# Tuning a minibinder against a J domain-containing protein

An isoleucine on a strand of the target, a J domain-containing protein from Rhodospirillales, sits in the middle of this site, met by both the sheet and the helix of a 70-residue minibinder. Every structure and binding effect here is computed by a prediction model, not measured.

Target: MFSPGQKKARNKYAVEVELEDGKVQTLFVFVAPDMRVIDMLNDERMFIPFETTDGTITIYKKHAIKRLTELFAAERTATKDPYDIIDVSAKASDKEVHEAYRRAIASVHPDHIQALGLPQDFIELATRRAMAVNDAYDRIKRERNMQPVEQPPFN

Starting binder: MKKYAKLEIFKDGDDPTAIYTYTSPNGKYKVTFDLSESELKQLRSDLIDFAEYIGFVSYLLDDGTLVLEQ

Folding the sequences together gives this model.
Amino acid sequence: MFSPGQKKARNKYAVEVELEDGKVQTLFVFVAPDMRVIDMLNDERMFIPFETTDGTITIYKKHAIKRLTELFAAERTATKDPYDIIDVSAKASDKEVHEAYRRAIASVHPDHIQALGLPQDFIELATRRAMAVNDAYDRIKRERNMQPVEQPPFN
Amino acid sequence: MKKYAKLEIFKDGDDPTAIYTYTSPNGKYKVTFDLSESELKQLRSDLIDFAEYIGFVSYLLDDGTLVLEQ
């Protein structure tokens, strides 16, 4: 059953885009939930819609983009699953979960975001993402009863 | 005010010109493309697919204008 205008699930990523004319912009791009930004870049589409921070939908021809750099995941499909929030398998080891947390939090750490020189709206989005990542990791730690760093390894 | 976009096509000679406009309460955005016929067809297809991601309805007017609206 299909209904016109029904919204599909998507993930929103903050990206830096350099055009062939040298213009650089920070924008959002939309990617299907089971795909990465690089998978979207390598698909058969010739045009990529982007969203600005004020919600404007812009369009660029893929060949007009000299470079596209993923900055951070700004919005994920409506999910409460902490494993999806930090982008790791629910079957992952405690070590793999910790490593995923480190990657996710590093991308939105205030020092990193400020070093990028992003507009205030992006800083606020990165802050909200950081809070979601920390909360997700705390929930996983409670669920798995994960040990503090100082615990000696078992044998 | 609703959010909407239009892709208007003008064939004034050998090369089609497409004008994409996005209108929202925050203002307007406009870009013009000089496209081949195959690129124009692809742009319309990509915008129709994209409308599904943002929950917009898409339709064609009699003059070939593509409309996306909230």

That isoleucine is target I59. Each variant is compared with the parent, meaning the best design so far, and all replacements are in the binder.

## Y29F/E39G/L43Y

Strand residue Y29 rests on target T56 and T58. In the helix, E39 touches target M46 and salt-bridges target K61, while L43 meets target F47. From what the model says, these replacements likely diminish binding greatly. No reliable pose emerges, and the lost charge or added bulk could be responsible.

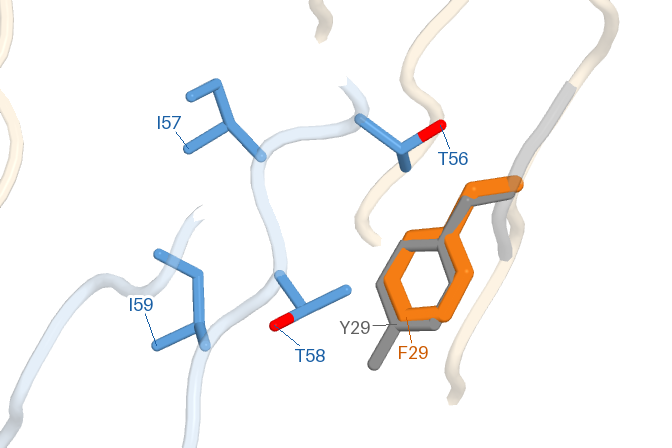
Y29F on the earlier pose by target T56 to I59, with the old side chain gray, the new one orange and target residues blue. Only one of the repeated predictions is pictured each time, with dashes for its possible hydrogen bonds; only those that persist from model to model count as bonds in the text.

## D46L/F50Y/E52K

Along the helix, D46 touches target R45, F50 covers target F30, P49 and I57, and E52 salt-bridges target K8. With these replacements, the complex is predicted to be much less stable. L46 adds target F47 and P49, and Y50 keeps the old partners, but K52 only grazes target K7. Charge reversal beside lysines may contribute.

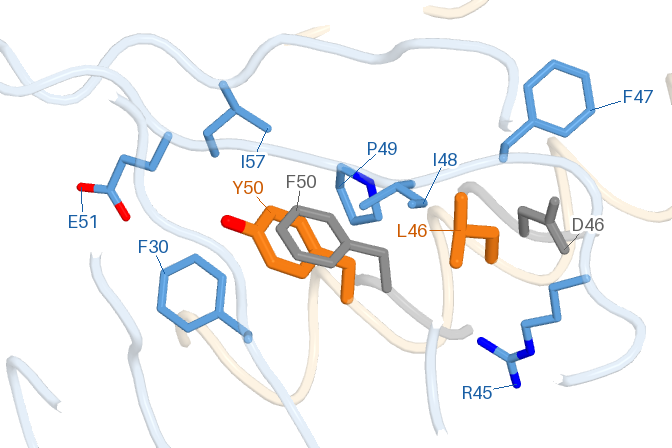
F50Y and D46L with target F30, R45, F47 and P49.

## F33A/E52Q/F56V

Strand residue F33 leans on target I59, E52 pairs with target K8, and loop residue F56 brushes target G5. This trio is a large predicted setback. The model cannot place the binder confidently, perhaps because two aromatic rings are gone.

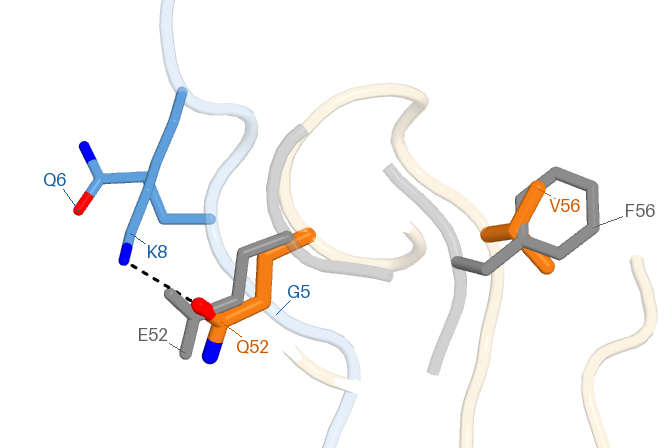
E52Q and F56V near target G5, Q6 and K8.

## Y22H/I54A/G55L

Strand residue Y22 lies on target T56 and I57 and hydrogen-bonds to the target G55 backbone. Binder I54 and G55 skim target K7. The computed verdict is severe impairment. No dependable pose remains to separate the three effects.

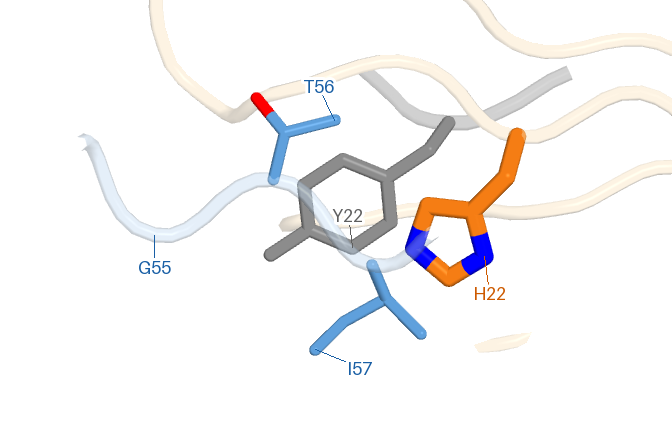
Y22H on the earlier pose by target G55, T56 and I57.

## L43F/D46P

These helix positions face target F47 and R45, respectively. The model says the pair likely weakens binding sharply. Docking becomes uncertain, plausibly because proline disrupts the helix, though the larger ring may also matter.

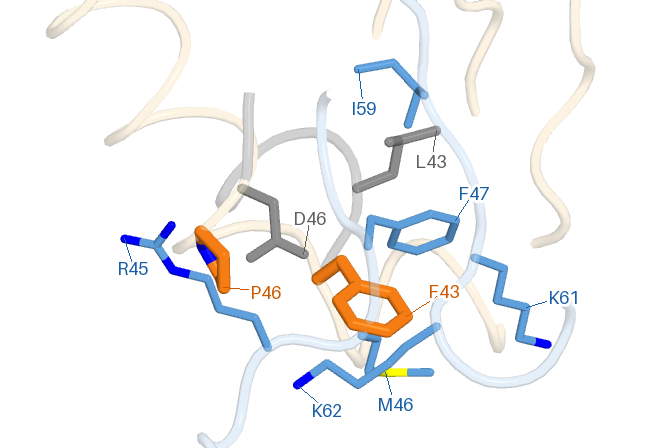
D46P and L43F on the earlier pose by target R45, M46 and F47.

## Y53L

Y53, late in the helix, touches target K8 and R10. With leucine here, the complex is predicted to be more stable, and this becomes the parent. L53 keeps target R10 and reaches target F30, V31 and A32, while binder E52 lets go of target K8. A compact nonpolar side chain seems to fit this patch well enough to outweigh the lost salt bridge.

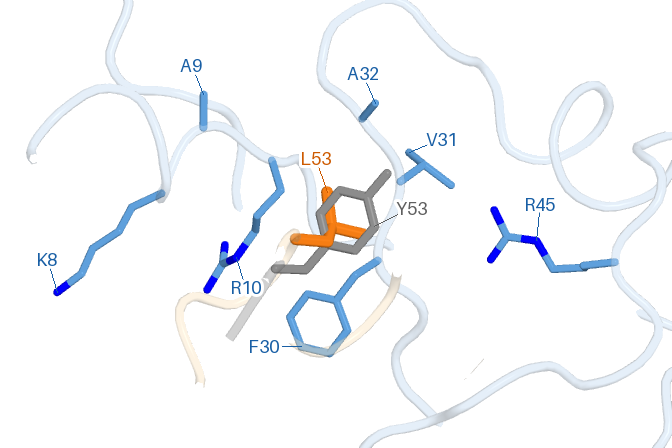
Y53L with target K8, R10, F30, V31 and A32.

## L47D

Helix residue L47 sits against target I59. Aspartate is a major predicted setback, leaving no trustworthy pose. Burying a charge against a hydrocarbon side chain is the probable cost.

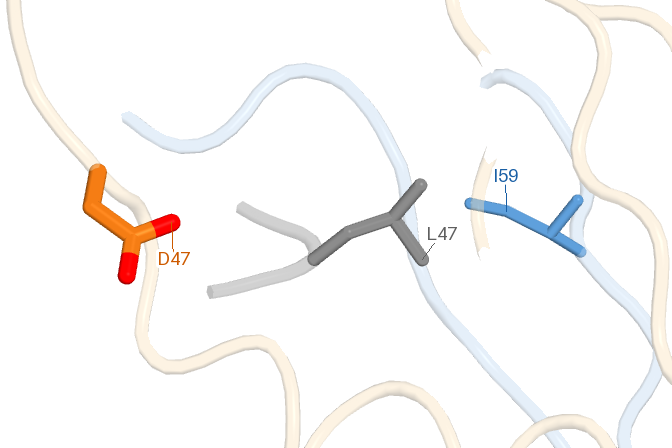
L47D on the earlier pose by target I59.

## Y22L

Y22 covers target T56 and I57, with its hydrogen bond to target G55. The modelled verdict on leucine is heavy impairment. The binder finds no settled position, suggesting that hydrophobicity alone cannot replace tyrosine's ring and hydroxyl.

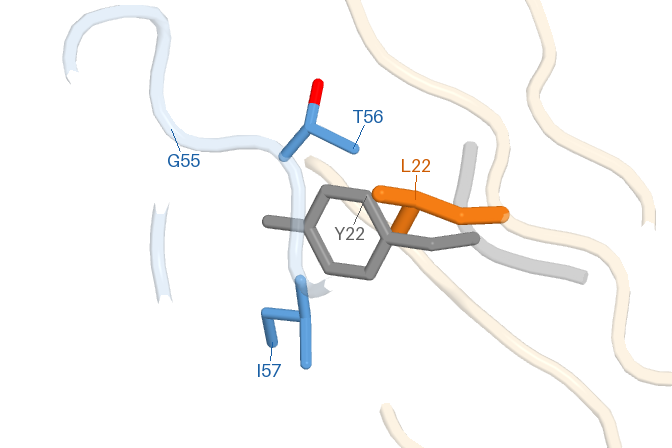
Y22L near target G55, T56 and I57.

## Y29H/E39W/Q42L

Y29 now hydrogen-bonds to the target I59 backbone besides touching target T56 and T58. E39 and its helix neighbor Q42 meet target M46, and E39 pairs with target K61. By the model's account, binding likely drops steeply. No credible pose results, possibly because polar partners are lost.

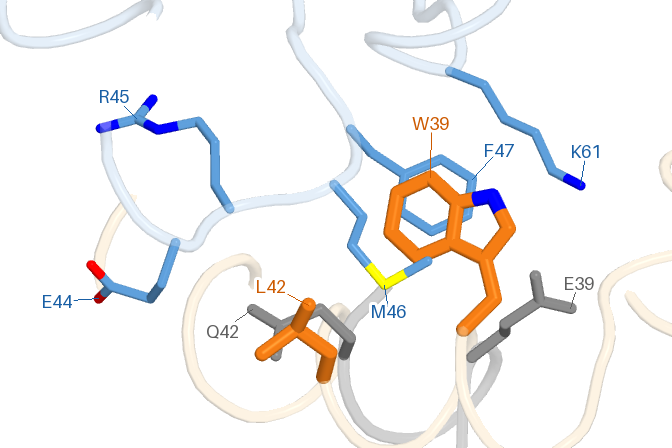
E39W and Q42L on the earlier pose by target M46 and K61.

## N26I/L43Y

Loop residue N26 hydrogen-bonds to the target D54 backbone, and L43 contacts target F47. The replacements give a far less stable predicted complex, with no clear pose. Every variant with a ring at 43 has fared badly, which hints at crowding, but none tests the ring alone.

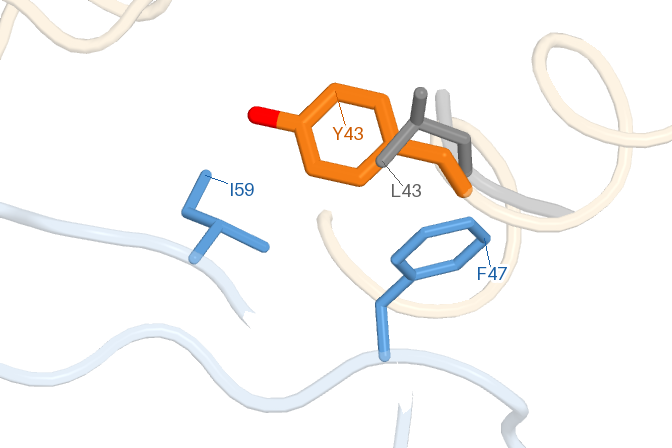
L43Y near target F47 and I59.

## E39Q/Q42W

Both residues flank target M46, with E39 also bound to target K61. The pair is a large setback for predicted binding. Placement is unreliable; glutamine cannot form the salt bridge, and tryptophan may be too big.

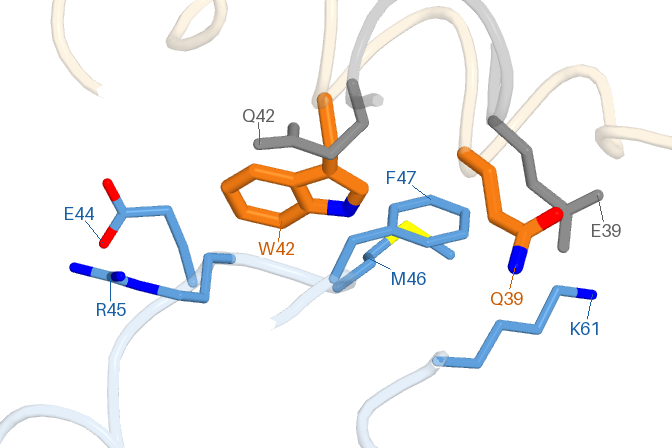
Q42W and E39Q on the earlier pose by target M46 and K61.

## M1S/L43M

M1 has no persistent target contact, while L43 touches target F47. The computed verdict is improvement, and both replacements carry forward. M43 spans target F47 and I59, whereas S1 stays out of the interface. Methionine's flexible reach is the likelier cause, although it is not tested separately.

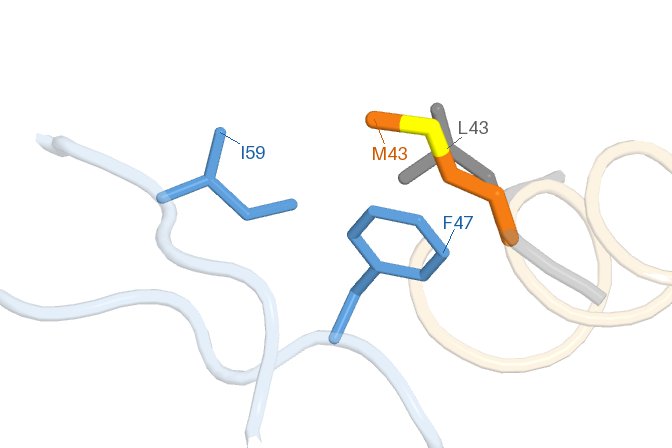
L43M with target F47 and I59.

## Y22R/D46E/L47M

Y22 lies on target T56 and I57, and L47 on target I59. D46 touches target R45 and now hydrogen-bonds to the backbone of target M46 and F47. The model suggests these replacements diminish binding. E46 preserves those bonds, but R22 moves to target T58 and M47 to target P49. Binder N26, Y29 and E39 lose polar links, so the longer side chains may unsettle the fit.

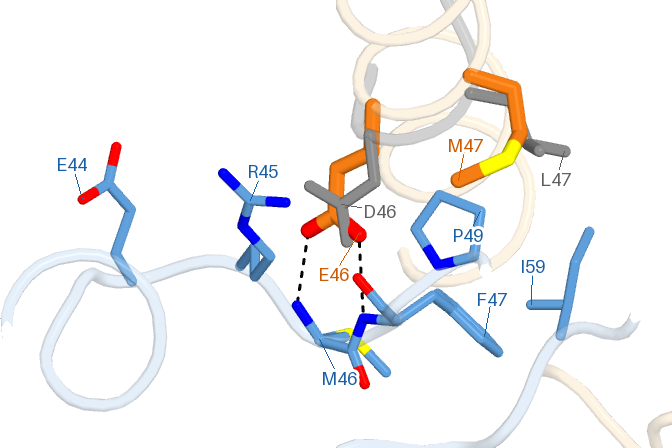
D46E and L47M with target R45, M46, F47, P49 and I59.

## Q42S

Q42 lies against target M46. With serine, the complex is expected to be much less stable. No convincing pose survives, perhaps because serine is too short to cover the methionine.

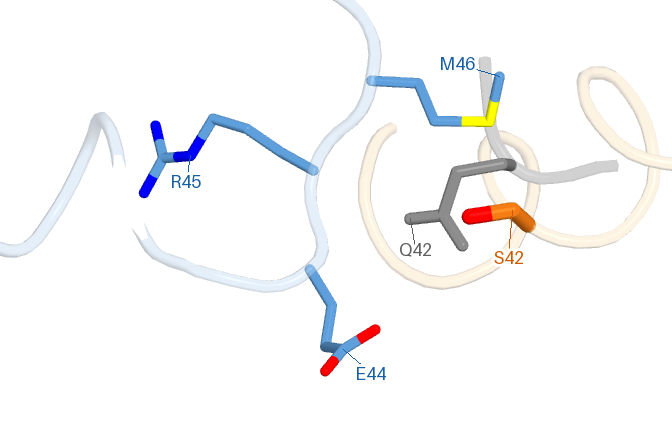
Q42S on the earlier pose by target E44, R45 and M46.

## Y22T/L35I

Y22 contacts target T56 and I57, and loop residue L35 contacts target F47. Together these are a serious modelled setback. I35 retains its partner, but T22 scarcely reaches target I57, the pose moves, and binder Q42 leaves target M46. Losing the ring seems the likelier cause, given Y22L.

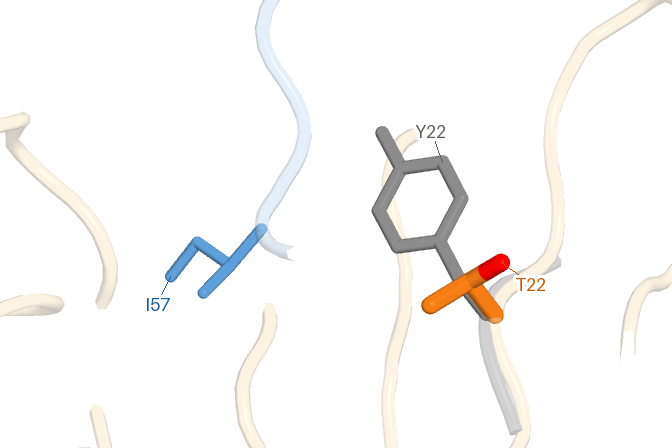
Y22T by target I57, with the old binder laid onto the new pose.

## Y20F/Y29S/V31Q

In the sheet, Y20 touches target I59 and hydrogen-bonds to the target I57 backbone. Y29 covers target T56 and T58 and bonds to the target I59 backbone, while V31 only brushes target I59. The predicted verdict is improvement, making this the parent.

F20 rests on target I57 and I59. S29 touches target T56 and takes over bonding to the target I57 backbone, while Q31 meets target T58 and supplies the bond to target I59. Binder N26 loses its hydrogen bond. The replacements appear to swap duties along the target strand, so none earns credit alone.

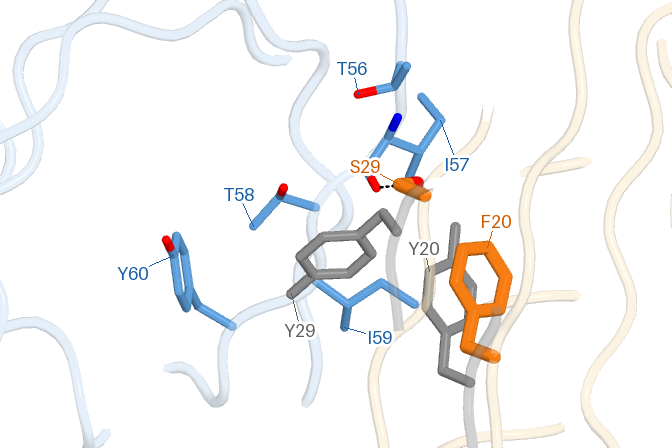
Y29S and Y20F with target T56 to Y60.

## Q31L/L53Y

Q31 touches target T58 and bonds to the target I59 backbone, while L53 meets target R10 and F30 to A32. The model indicates that binding likely suffers greatly. L31 keeps the packing without the hydrogen bond, and Y53 drops target V31 while reaching target K8. Both probably contribute, since tyrosine at 53 already trailed leucine.

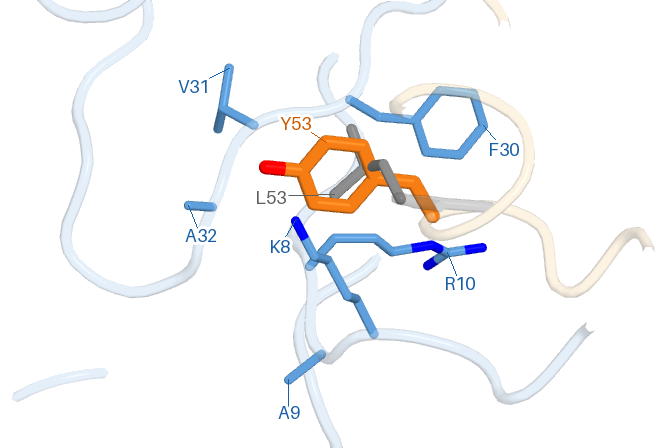
L53Y with target K8, R10, F30, V31 and A32.

## G55Y

Binder G55, in the loop after the helix, has no lasting target contact. With tyrosine, the predicted complex is far less stable and lacks a reliable pose. Contacts do not explain this; the turn may need glycine's backbone freedom.

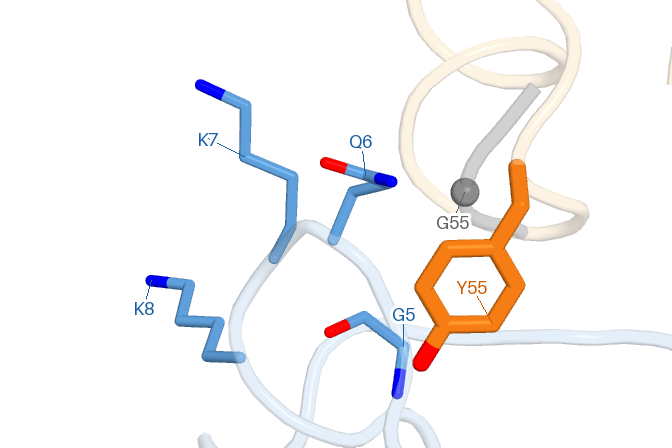
G55Y on the earlier pose by target G5 to K8.

## S29G/Q31M/F50L

S29 and Q31 hydrogen-bond to the backbone of target I57 and I59, and F50 covers target F30 and P49. This is a large computed setback, without a dependable pose. Removing both polar side chains and shrinking the helix contact could each hurt.

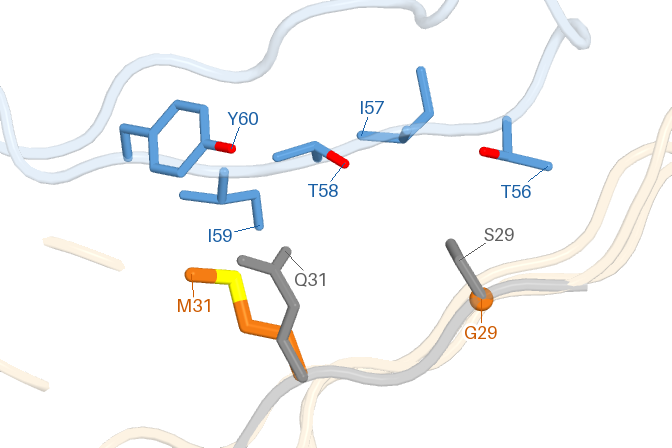
Q31M and S29G on the earlier pose by target T56 to Y60.

## The resulting design

The best design carries M1S/Y20F/Y29S/V31Q/L43M/Y53L. Its predicted binding is far better than the start's, with a confidently modelled interface.

Final binder: SKKYAKLEIFKDGDDPTAIFTYTSPNGKSKQTFDLSESELKQMRSDLIDFAELIGFVSYLLDDGTLVLEQ

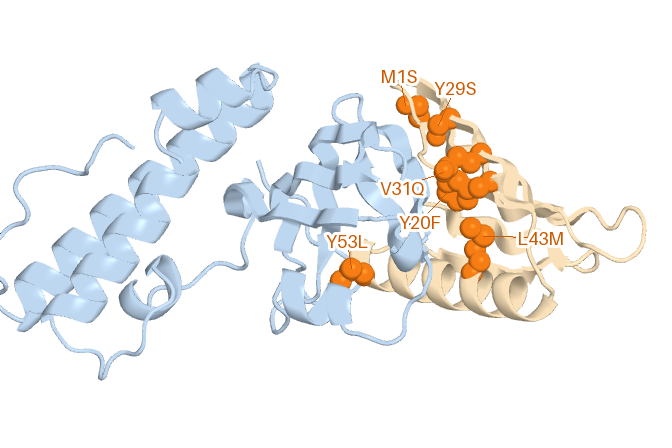
The final complex, target pale blue and binder pale orange, with side chains that differ from the start as orange spheres.

## What this target wants

The predictions favor nonpolar cover for target I59 and F47, supplied by binder F20, F33, L35, M43 and L47. Along target T56 to I59, they favor tyrosine at binder 22, with S29 and Q31 hydrogen-bonding to the backbone. Around target F30, they favor binder F50, a compact L53 and I54.

Around target R45, M46 and K61, the favored binder residues are polar: E39 for the salt bridge, Q42 for reach and D46 for backbone hydrogen bonds.

Single replacements argue against aspartate at binder 47, leucine at 22, serine at 42 and tyrosine in place of G55. Rings at 43, proline at 46 and removing the charge at 39 also look unfavorable, though only in combination with other changes.